# A nanobody against a Bacillus YncE family protein

The surface this nanobody (VHH) covers is a patch of strands and connecting loops on a YncE family protein from Bacillus, where hydrophobic side chains lie among polar groups. Every structure and binding outcome described here is a computational prediction, not a measurement.

Target sequence, possibly a single domain of the protein: MGAVPYSIVITPNGNFAYVANQQSSNVYVINTQTNAVIKIIPVGLLPSGLDVSPDGQSVYVVNTNSNNISVIDTATNTVTATTSLS

Starting nanobody: QVQLVETGGGLVQAGGSLRLSCVASGGSRRIVAVGWFRQAPGKERDFVAGINLLRGSLYYQDSVKGRFTISRDNAKNTVYLQMNSLKPEDTAVYYCKAYAIPYDNPFDLTSVWGRGTLVTVSS

This is the structural model for those sequences.
Amino acid sequence: MGAVPYSIVITPNGNFAYVANQQSSNVYVINTQTNAVIKIIPVGLLPSGLDVSPDGQSVYVVNTNSNNISVIDTATNTVTATTSLS
Amino acid sequence: QVQLVETGGGLVQAGGSLRLSCVASGGSRRIVAVGWFRQAPGKERDFVAGINLLRGSLYYQDSVKGRFTISRDNAKNTVYLQMNSLKPEDTAVYYCKAYAIPYDNPFDLTSVWGRGTLVTVSS
């Protein structure tokens, strides 16, 4: 019954899931058709929240212990920007 | 076992409205997202609208923004697509797709399509 240690979003077209595990500094990309992890993307510390842009081009990762947001480009599955929360 | 039933399709005149329902049960799984897609004759299945059920985020194809609204009723395990100001180009079979995971393992993702419901918009 403990706390859920991860966050997940599905891209608008349904093809990929992005999963953040709070105990790591990574986001996992899953192909929803095969359930395979296709990429592991380094992000900031304690990634605790995920959201996806309406056009599916960006995933935003809230890194609570780094106090910033990583912006992932879904075409490349790389972090293209990191923005301070303060 | 994830189970889906779409209802609400039919024939409607241009300018009219329909509400589609997707009743989705995850069984032992948590449904984390639902999308509505449509397929017109001779075309590929295209995204229409989606909802992230964990965060409440809503997504719309640009051509339906302002006309279609996705919503949910968690007590009924139902996601709705309210379609207003319908146009002949909205004619398609509409499908819902649900994404479900066990509560503690996001890597065991299952996704399921509904069987579809036909929407015909006459001019």

Residues are numbered sequentially along each chain, not by an antibody scheme. At the start, the binder's CDR3 lies across target residues Y6, I8, I10, V19, Y28, I30, T32 and V37. CDR1 touches target I8 and I10, CDR2 meets the target from L50 to P54, and the framework rests against target P12 and N13.

Each step makes one or more replacements in the template, meaning the best design so far, and is compared with it.

## Step 1: L109F

Introducing L109F in CDR3 is predicted to leave binding intact. The binder's leucine rests on target T32, and its backbone hydrogen-bonds to target N35. Phenylalanine touches both and also reaches target I8, I10, A17 and I30. New hydrogen bonds form nearby, but binder S57 and Y59 lose bonds to target D51 and V52, so gains and losses may cancel. The template keeps leucine.

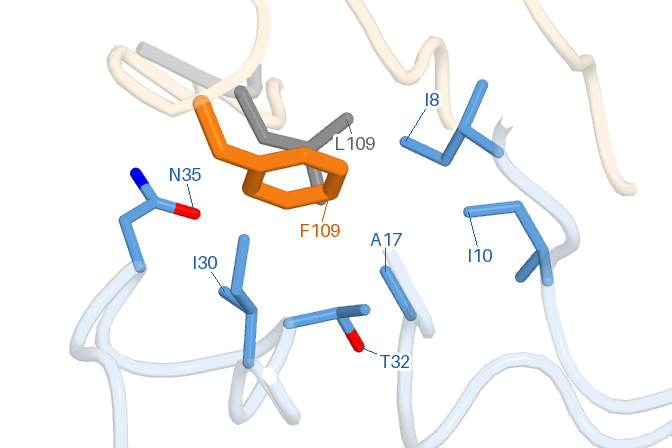
L109F among target I8, I10, A17, I30, T32 and N35, with the old side chain gray, the new one orange and target residues blue. These views use one predicted model apiece and draw its polar contacts as dashes; the description keeps to bonds found in a majority of the models.

## Step 2: F107R

When it comes to F107R in CDR3, predicted binding gets worse. The binder's phenylalanine lies against target Y28, I30 and V37, whereas the arginine variant cannot be placed reliably on the target. A charged side chain is probably a poor match for this largely nonpolar patch. Phenylalanine stays.

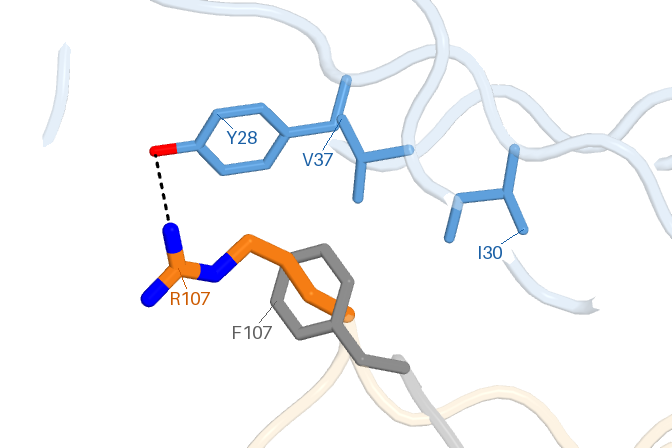
F107R beside target Y28, I30 and V37.

## Step 3: P106F

The P106F variant and the template are expected to bind about equally. Proline, in the binder's CDR3, sits against target Y6 and V19. Phenylalanine keeps these contacts and adds target N21, while binder I101 loses touch with target I8. There seems to be room for a larger ring but no net benefit, and proline is retained.

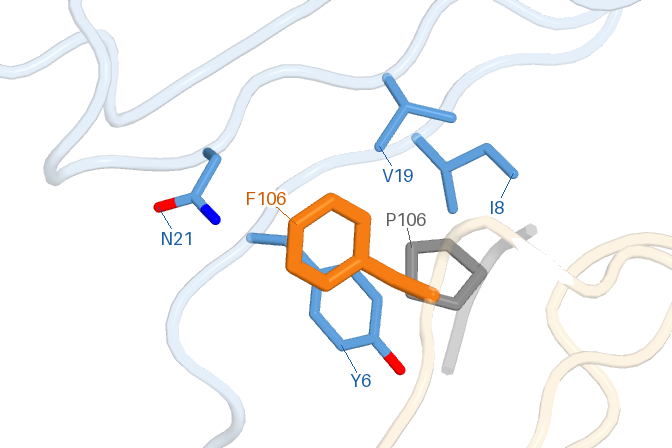
P106F with target Y6, I8, V19 and N21.

## Step 4: Y99V

With Y99V in place in CDR3, modelled binding is weaker than the template's. The binder's tyrosine lies over target I10, G14 and T32 and hydrogen-bonds to the backbone of G14. Valine yields no dependable model of the complex, plausibly because it is too short to cover this surface and has no polar tip. The template is unchanged.

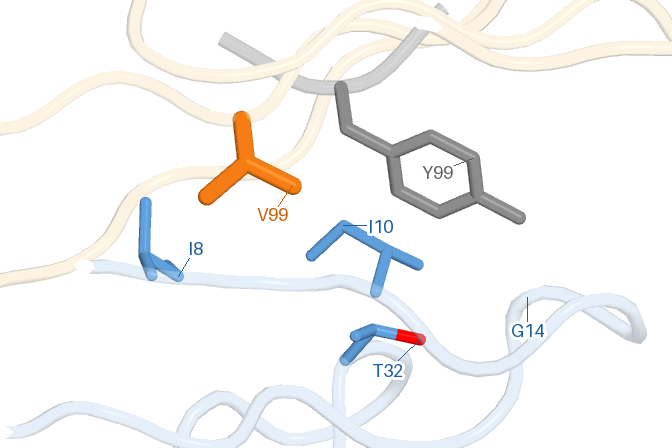
Y99V near target I8, I10, G14 and T32.

## Step 5: D104Q

Introducing D104Q in CDR3 leaves predicted binding about where it was. The binder's aspartate only grazes target Y6, and glutamine makes no lasting contact, so the charge here appears to matter little. Binder Y99 loses its hydrogen bond to target G14 without an evident cost. The replacement is not carried forward.

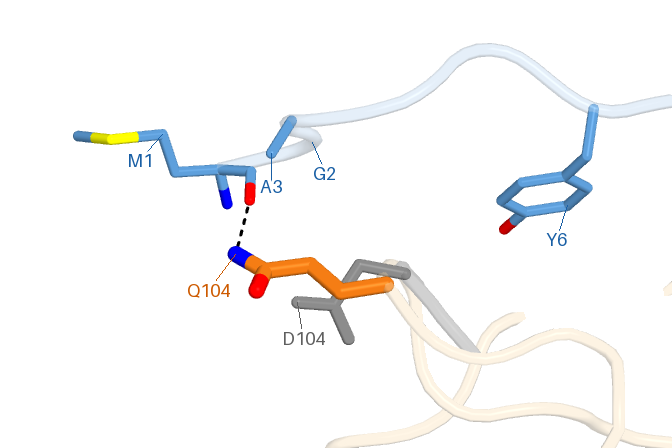
D104Q with target M1, G2, A3 and Y6.

## Step 6: Y99L, N105S and F107Y

As for Y99L, N105S and F107Y together, all in CDR3, computed binding gets far worse. No trustworthy binding arrangement emerges. In the template, binder N105 has no consistent contact, while Y99 covers target I10, G14 and T32 and F107 covers target Y28, I30 and V37. Losing the first ring and adding a hydroxyl to the second are the likelier causes, but the effects cannot be separated. None of the three is kept.

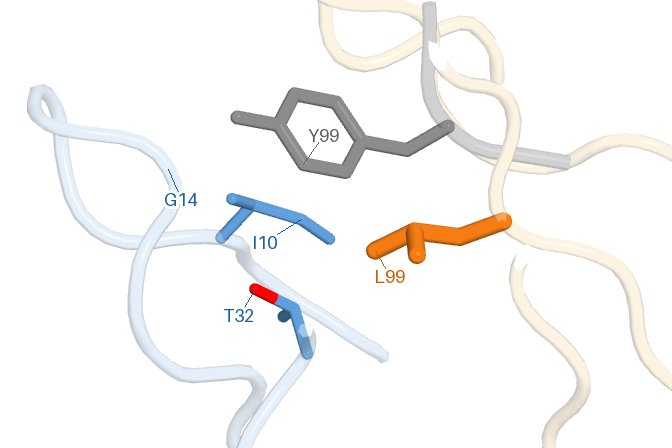
Y99L beside target I10, G14 and T32.

## Step 7: L109K

Set against the template, the L109K variant is predicted to bind far more weakly. The binder's leucine contacts target T32 and N35, but with lysine the position of the whole nanobody becomes uncertain. Step 1 shows that this site borders hydrophobic target residues and accepts a larger side chain. The likely problem is therefore burying a charge. Leucine remains.

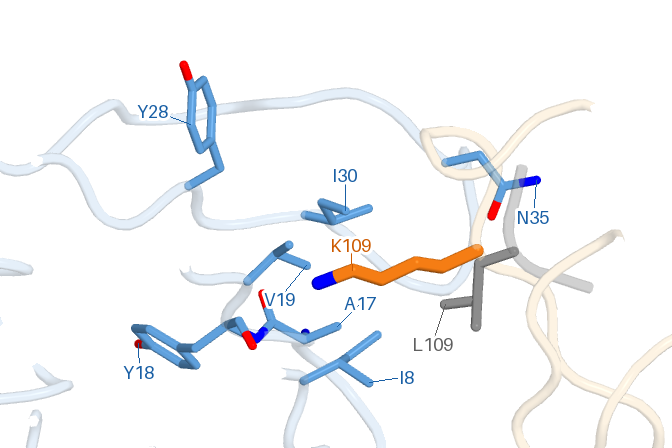
L109K, with the variant laid onto the earlier design's pose, among target I8, A17, Y18, V19, Y28, I30 and N35.

## Step 8: I101V

With I101V in place in CDR3, predicted binding is stronger than the template's. The binder's isoleucine touches target Y6 and I8, while valine, one carbon smaller, touches only Y6. The contacts do not explain the gain, though the smaller side chain may let the loop settle more easily. This variant becomes the template.

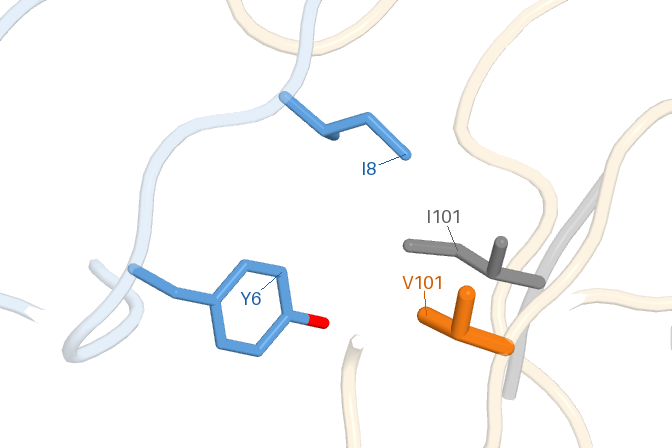
I101V next to target Y6 and I8.

## Step 9: S57V

Introducing S57V in CDR2 is expected to lower binding. The binder's serine hydrogen-bonds to target D51. Valine has no hydroxyl and only brushes that residue, and binder Y59 loses its own bond to D51 as well. The carboxylate is probably left short of polar partners. The replacement is dropped.

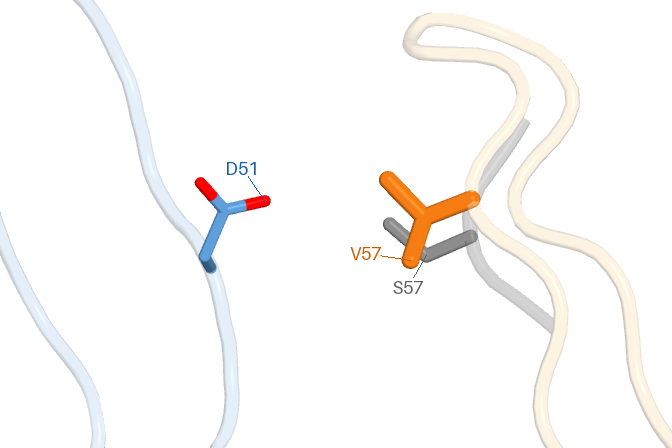
S57V facing target D51.

## Step 10: L54D, S57T and K97R

When L54D and S57T in CDR2 are combined with K97R in CDR3, modelled binding gets better. Threonine keeps the hydrogen bond to target D51, although binder Y59 loses its bond to that residue. Binder position 54 skims target I8 before and after, and position 97 stays marginal, shifting from target T32 and Q33 to G14 and T32. The backbone of binder F107 gains a hydrogen bond to target N35.

No single replacement can be credited. Still, threonine is shaped much like valine, so the contrast with step 9 suggests that the hydroxyl matters. All three enter the template.

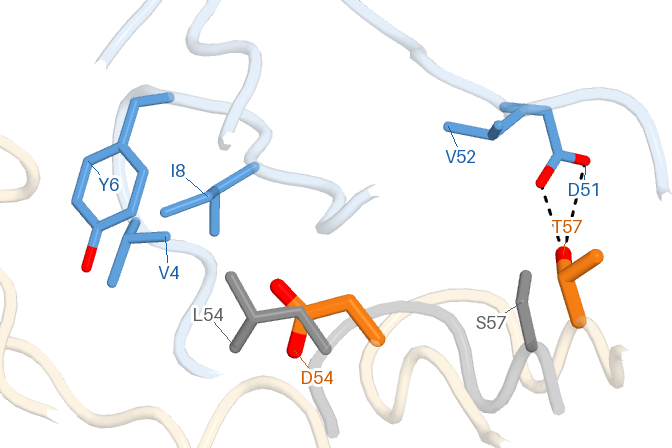
S57T and L54D with target V4, Y6, I8, D51 and V52.

## Step 11: L109A

Compared with the template, the L109A variant is computed to bind far more weakly. Alanine preserves the backbone hydrogen bond to target N35 but gives up leucine's contact with target T32. Binder F107 also loses its bond to target N35, and binder N52 its contact with target V9. Since phenylalanine is tolerated and lysine is not, the site appears to need nonpolar bulk. Leucine stays.

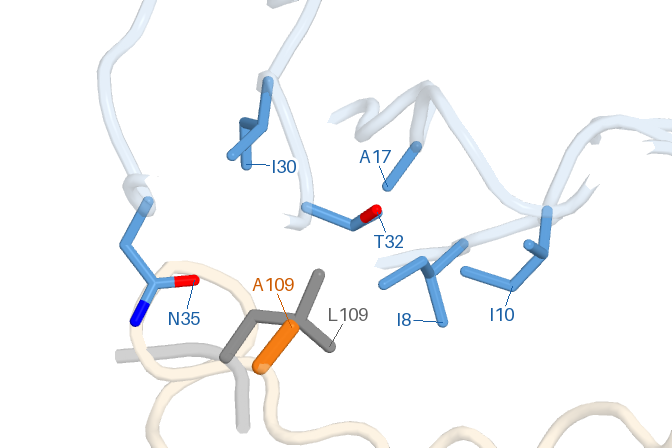
L109A amid target I8, I10, A17, I30, T32 and N35.

## Step 12: P102A

With P102A in place in CDR3, predicted binding is about the same as the template's. Both proline and alanine make only glancing contact with target Y6. The binder's loop apparently does not depend on proline's rigidity here. With nothing gained, the template keeps proline.

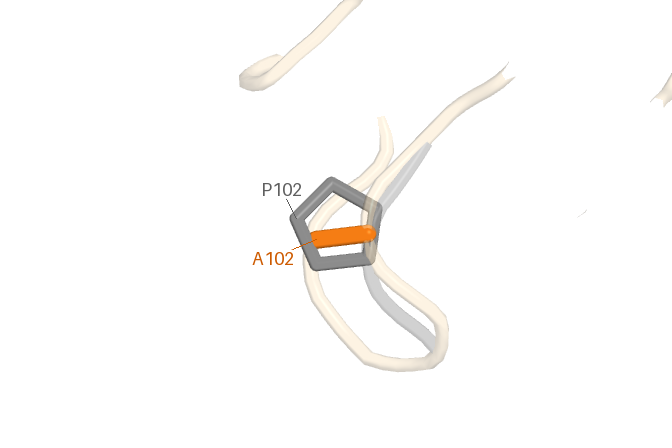
P102A, with no target residue close enough to be drawn.

## Step 13: R55Y

Introducing R55Y in CDR2 lowers predicted binding. In the current template, the binder's arginine leans against target D51. Tyrosine leaves it and makes only faint contact with target S7, S48, G49 and L50. Removing a positive charge from beside the aspartate may account for the loss, and arginine is retained.

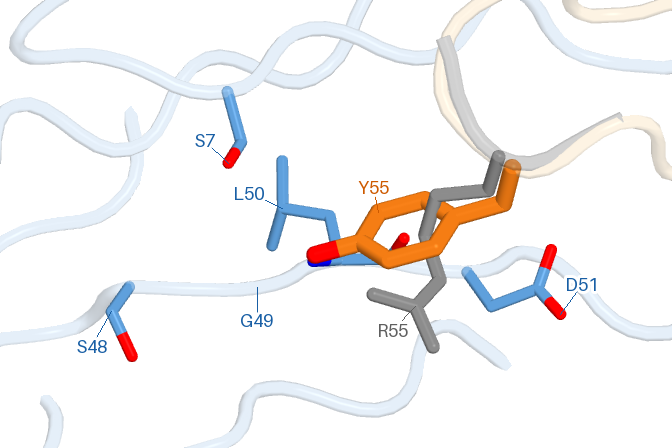
R55Y near target S7, S48, G49, L50 and D51.

## Step 14: Y99R

In the case of Y99R, binding is expected to get worse. Arginine reproduces tyrosine's contacts with target I10, G14 and T32, including the hydrogen bond to the G14 backbone. Elsewhere, binder F47 loses target N13, and binder F107 loses its bond to target N35. Reach and a donor are evidently not enough, perhaps because tyrosine's broad, neutral ring fits better than a flexible charged chain. The template stands.

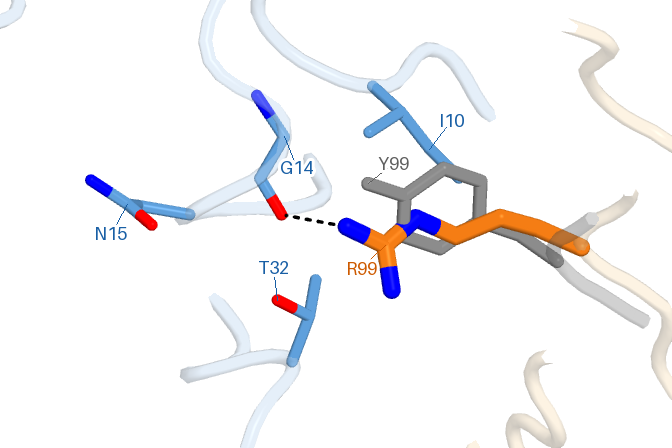
Y99R with target I10, G14, N15 and T32.

## Step 15: N52R

The N52R variant, altered in CDR2, is predicted to bind far more weakly than the template. The binder's asparagine nestles against target V9 and I10 and hydrogen-bonds to the I10 backbone. Arginine still touches V9 but bonds to target S7 and the backbone of target L50, and binder T57 loses its bond to target D51. The long side chain probably disrupts a compact polar arrangement. Asparagine stays.

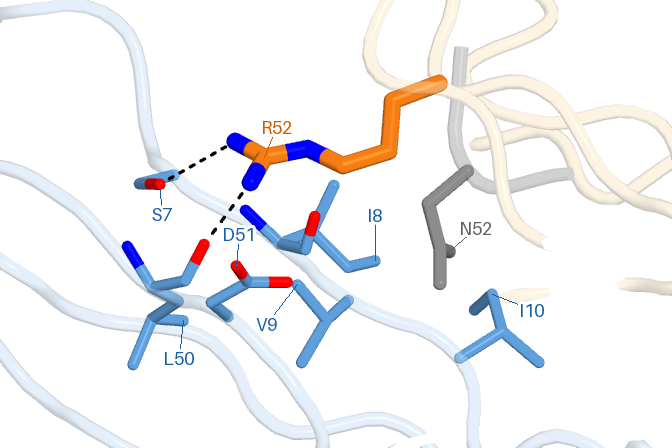
N52R among target S7, I8, V9, I10, L50 and D51.

## Step 16: A33Y

With A33Y in place in CDR1, modelled binding is stronger than the template's. The binder's alanine touches only target I10. Tyrosine keeps that contact, extends over target P12 and hydrogen-bonds to its backbone. Aromatic rings sit well against proline, and this addition seems to outweigh the losses: binder N52 gives up its V9 contact and I10 bond on the target, and binder F107 its bond to target N35. The variant becomes the template.

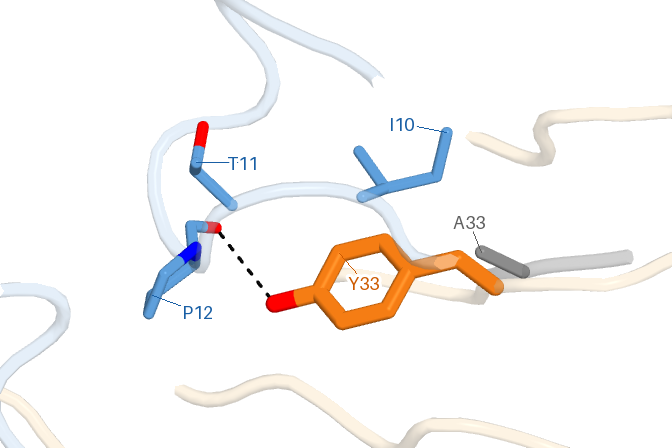
A33Y alongside target I10, T11 and P12.

## Step 17: T57R, Y59V and N105S

Introducing T57R and Y59V in CDR2, with N105S in CDR3, is predicted to lower binding sharply. Arginine replaces threonine's hydrogen bond to target D51 with a salt bridge. Valine keeps tyrosine's contacts with target P12 and P54 but loses target S53 and V52, including the backbone bond to V52. Binder position 105 remains at the fringe of target Y6.

Binder N52 regains its hold on target V9 and I10, while binder R55, F107 and L109 part from target D51, V19 and I10, respectively. Shortening Y59 is a plausible cause, though it is not tested alone. All three replacements are discarded.

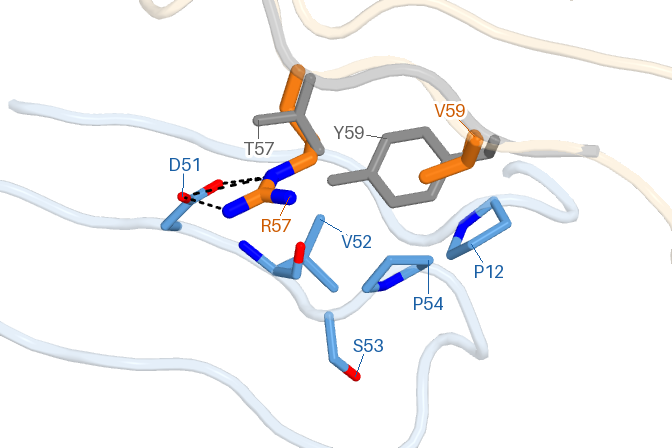
Y59V and T57R with target P12, D51, V52, S53 and P54.

## Step 18: R30F, Y99H and Y103W

When it comes to R30F in CDR1 plus Y99H and Y103W in CDR3, computed binding gets worse. Phenylalanine trades arginine's hydrogen bond to target Y6 for slight contact with target M1 and V4. Histidine retains tyrosine's contacts with target I10, G14 and T32. Tryptophan keeps the backbone bond to target Y6 and adds contacts with target A3, V4 and P5.

Binder Y33 and N52 gain hydrogen bonds, but binder Y59 loses its bond to target V52 and binder L109 its contact with target I10. The added contacts do not pay off, and the blame cannot be assigned to one replacement. The template is unchanged.

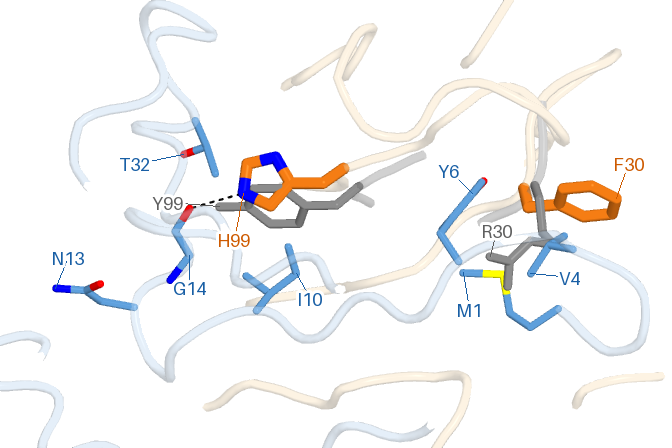
Y99H and R30F with target M1, V4, Y6, I10, N13, G14 and T32.

## Step 19: F107N

Next to the template, the F107N variant is expected to bind far more weakly. The binder's phenylalanine now spans target V19, Y28, I30 and V37, whereas asparagine reaches only I30. Together with step 2, this suggests that the patch needs a large nonpolar side chain. Phenylalanine is kept.

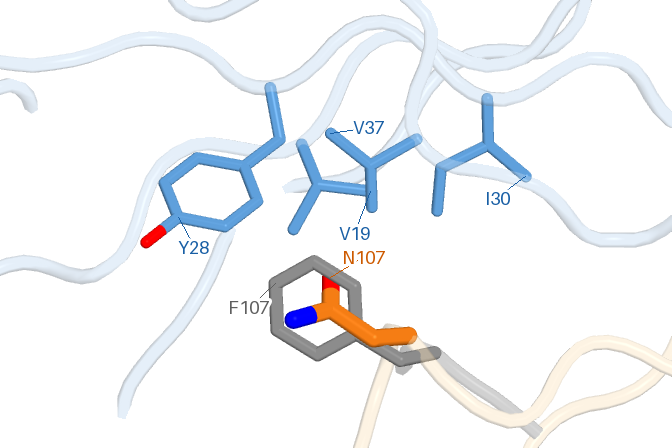
F107N against target V19, Y28, I30 and V37.

## What the target wants from a binder

The best design is the template from step 16, carrying A33Y, L54D, S57T, K97R and I101V. It is predicted to bind far better than the starting nanobody, with a confidently modelled interface.

Final nanobody: QVQLVETGGGLVQAGGSLRLSCVASGGSRRIVYVGWFRQAPGKERDFVAGINLDRGTLYYQDSVKGRFTISRDNAKNTVYLQMNSLKPEDTAVYYCRAYAVPYDNPFDLTSVWGRGTLVTVSS

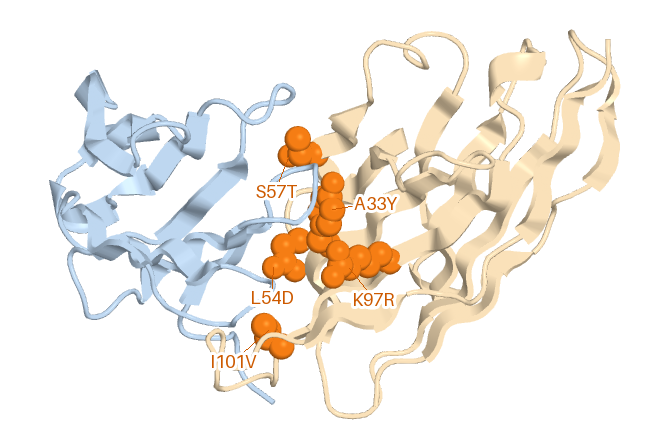
The whole final complex, with the target pale blue, the binder pale orange and side chains that differ from the start as orange spheres.

The predictions favor nonpolar bulk in CDR3: phenylalanine at binder position 107, over target V19, Y28, I30 and V37, and leucine or phenylalanine at 109, by target I10 and T32. Near target Y6, they prefer valine to isoleucine at binder position 101, while 102, 104 and 106 tolerate the replacements tried.

Around the target loop from I10 to G14, they favor tyrosines at binder positions 33 and 99, each pairing a ring contact with a hydrogen bond to the target backbone. Binder Y59 does the same at target V52, though its importance is less certain. Near target D51, the preferred binder residues are serine or threonine at 57, arginine at 55 and a compact asparagine at 52.

The predictions argue against positively charged or small side chains at binder positions 99, 107 and 109, against losing the hydroxyl at 57, and against a long arginine at 52. Extra contacts or a new salt bridge do not by themselves ensure better predicted binding, particularly when established interactions are lost along the way.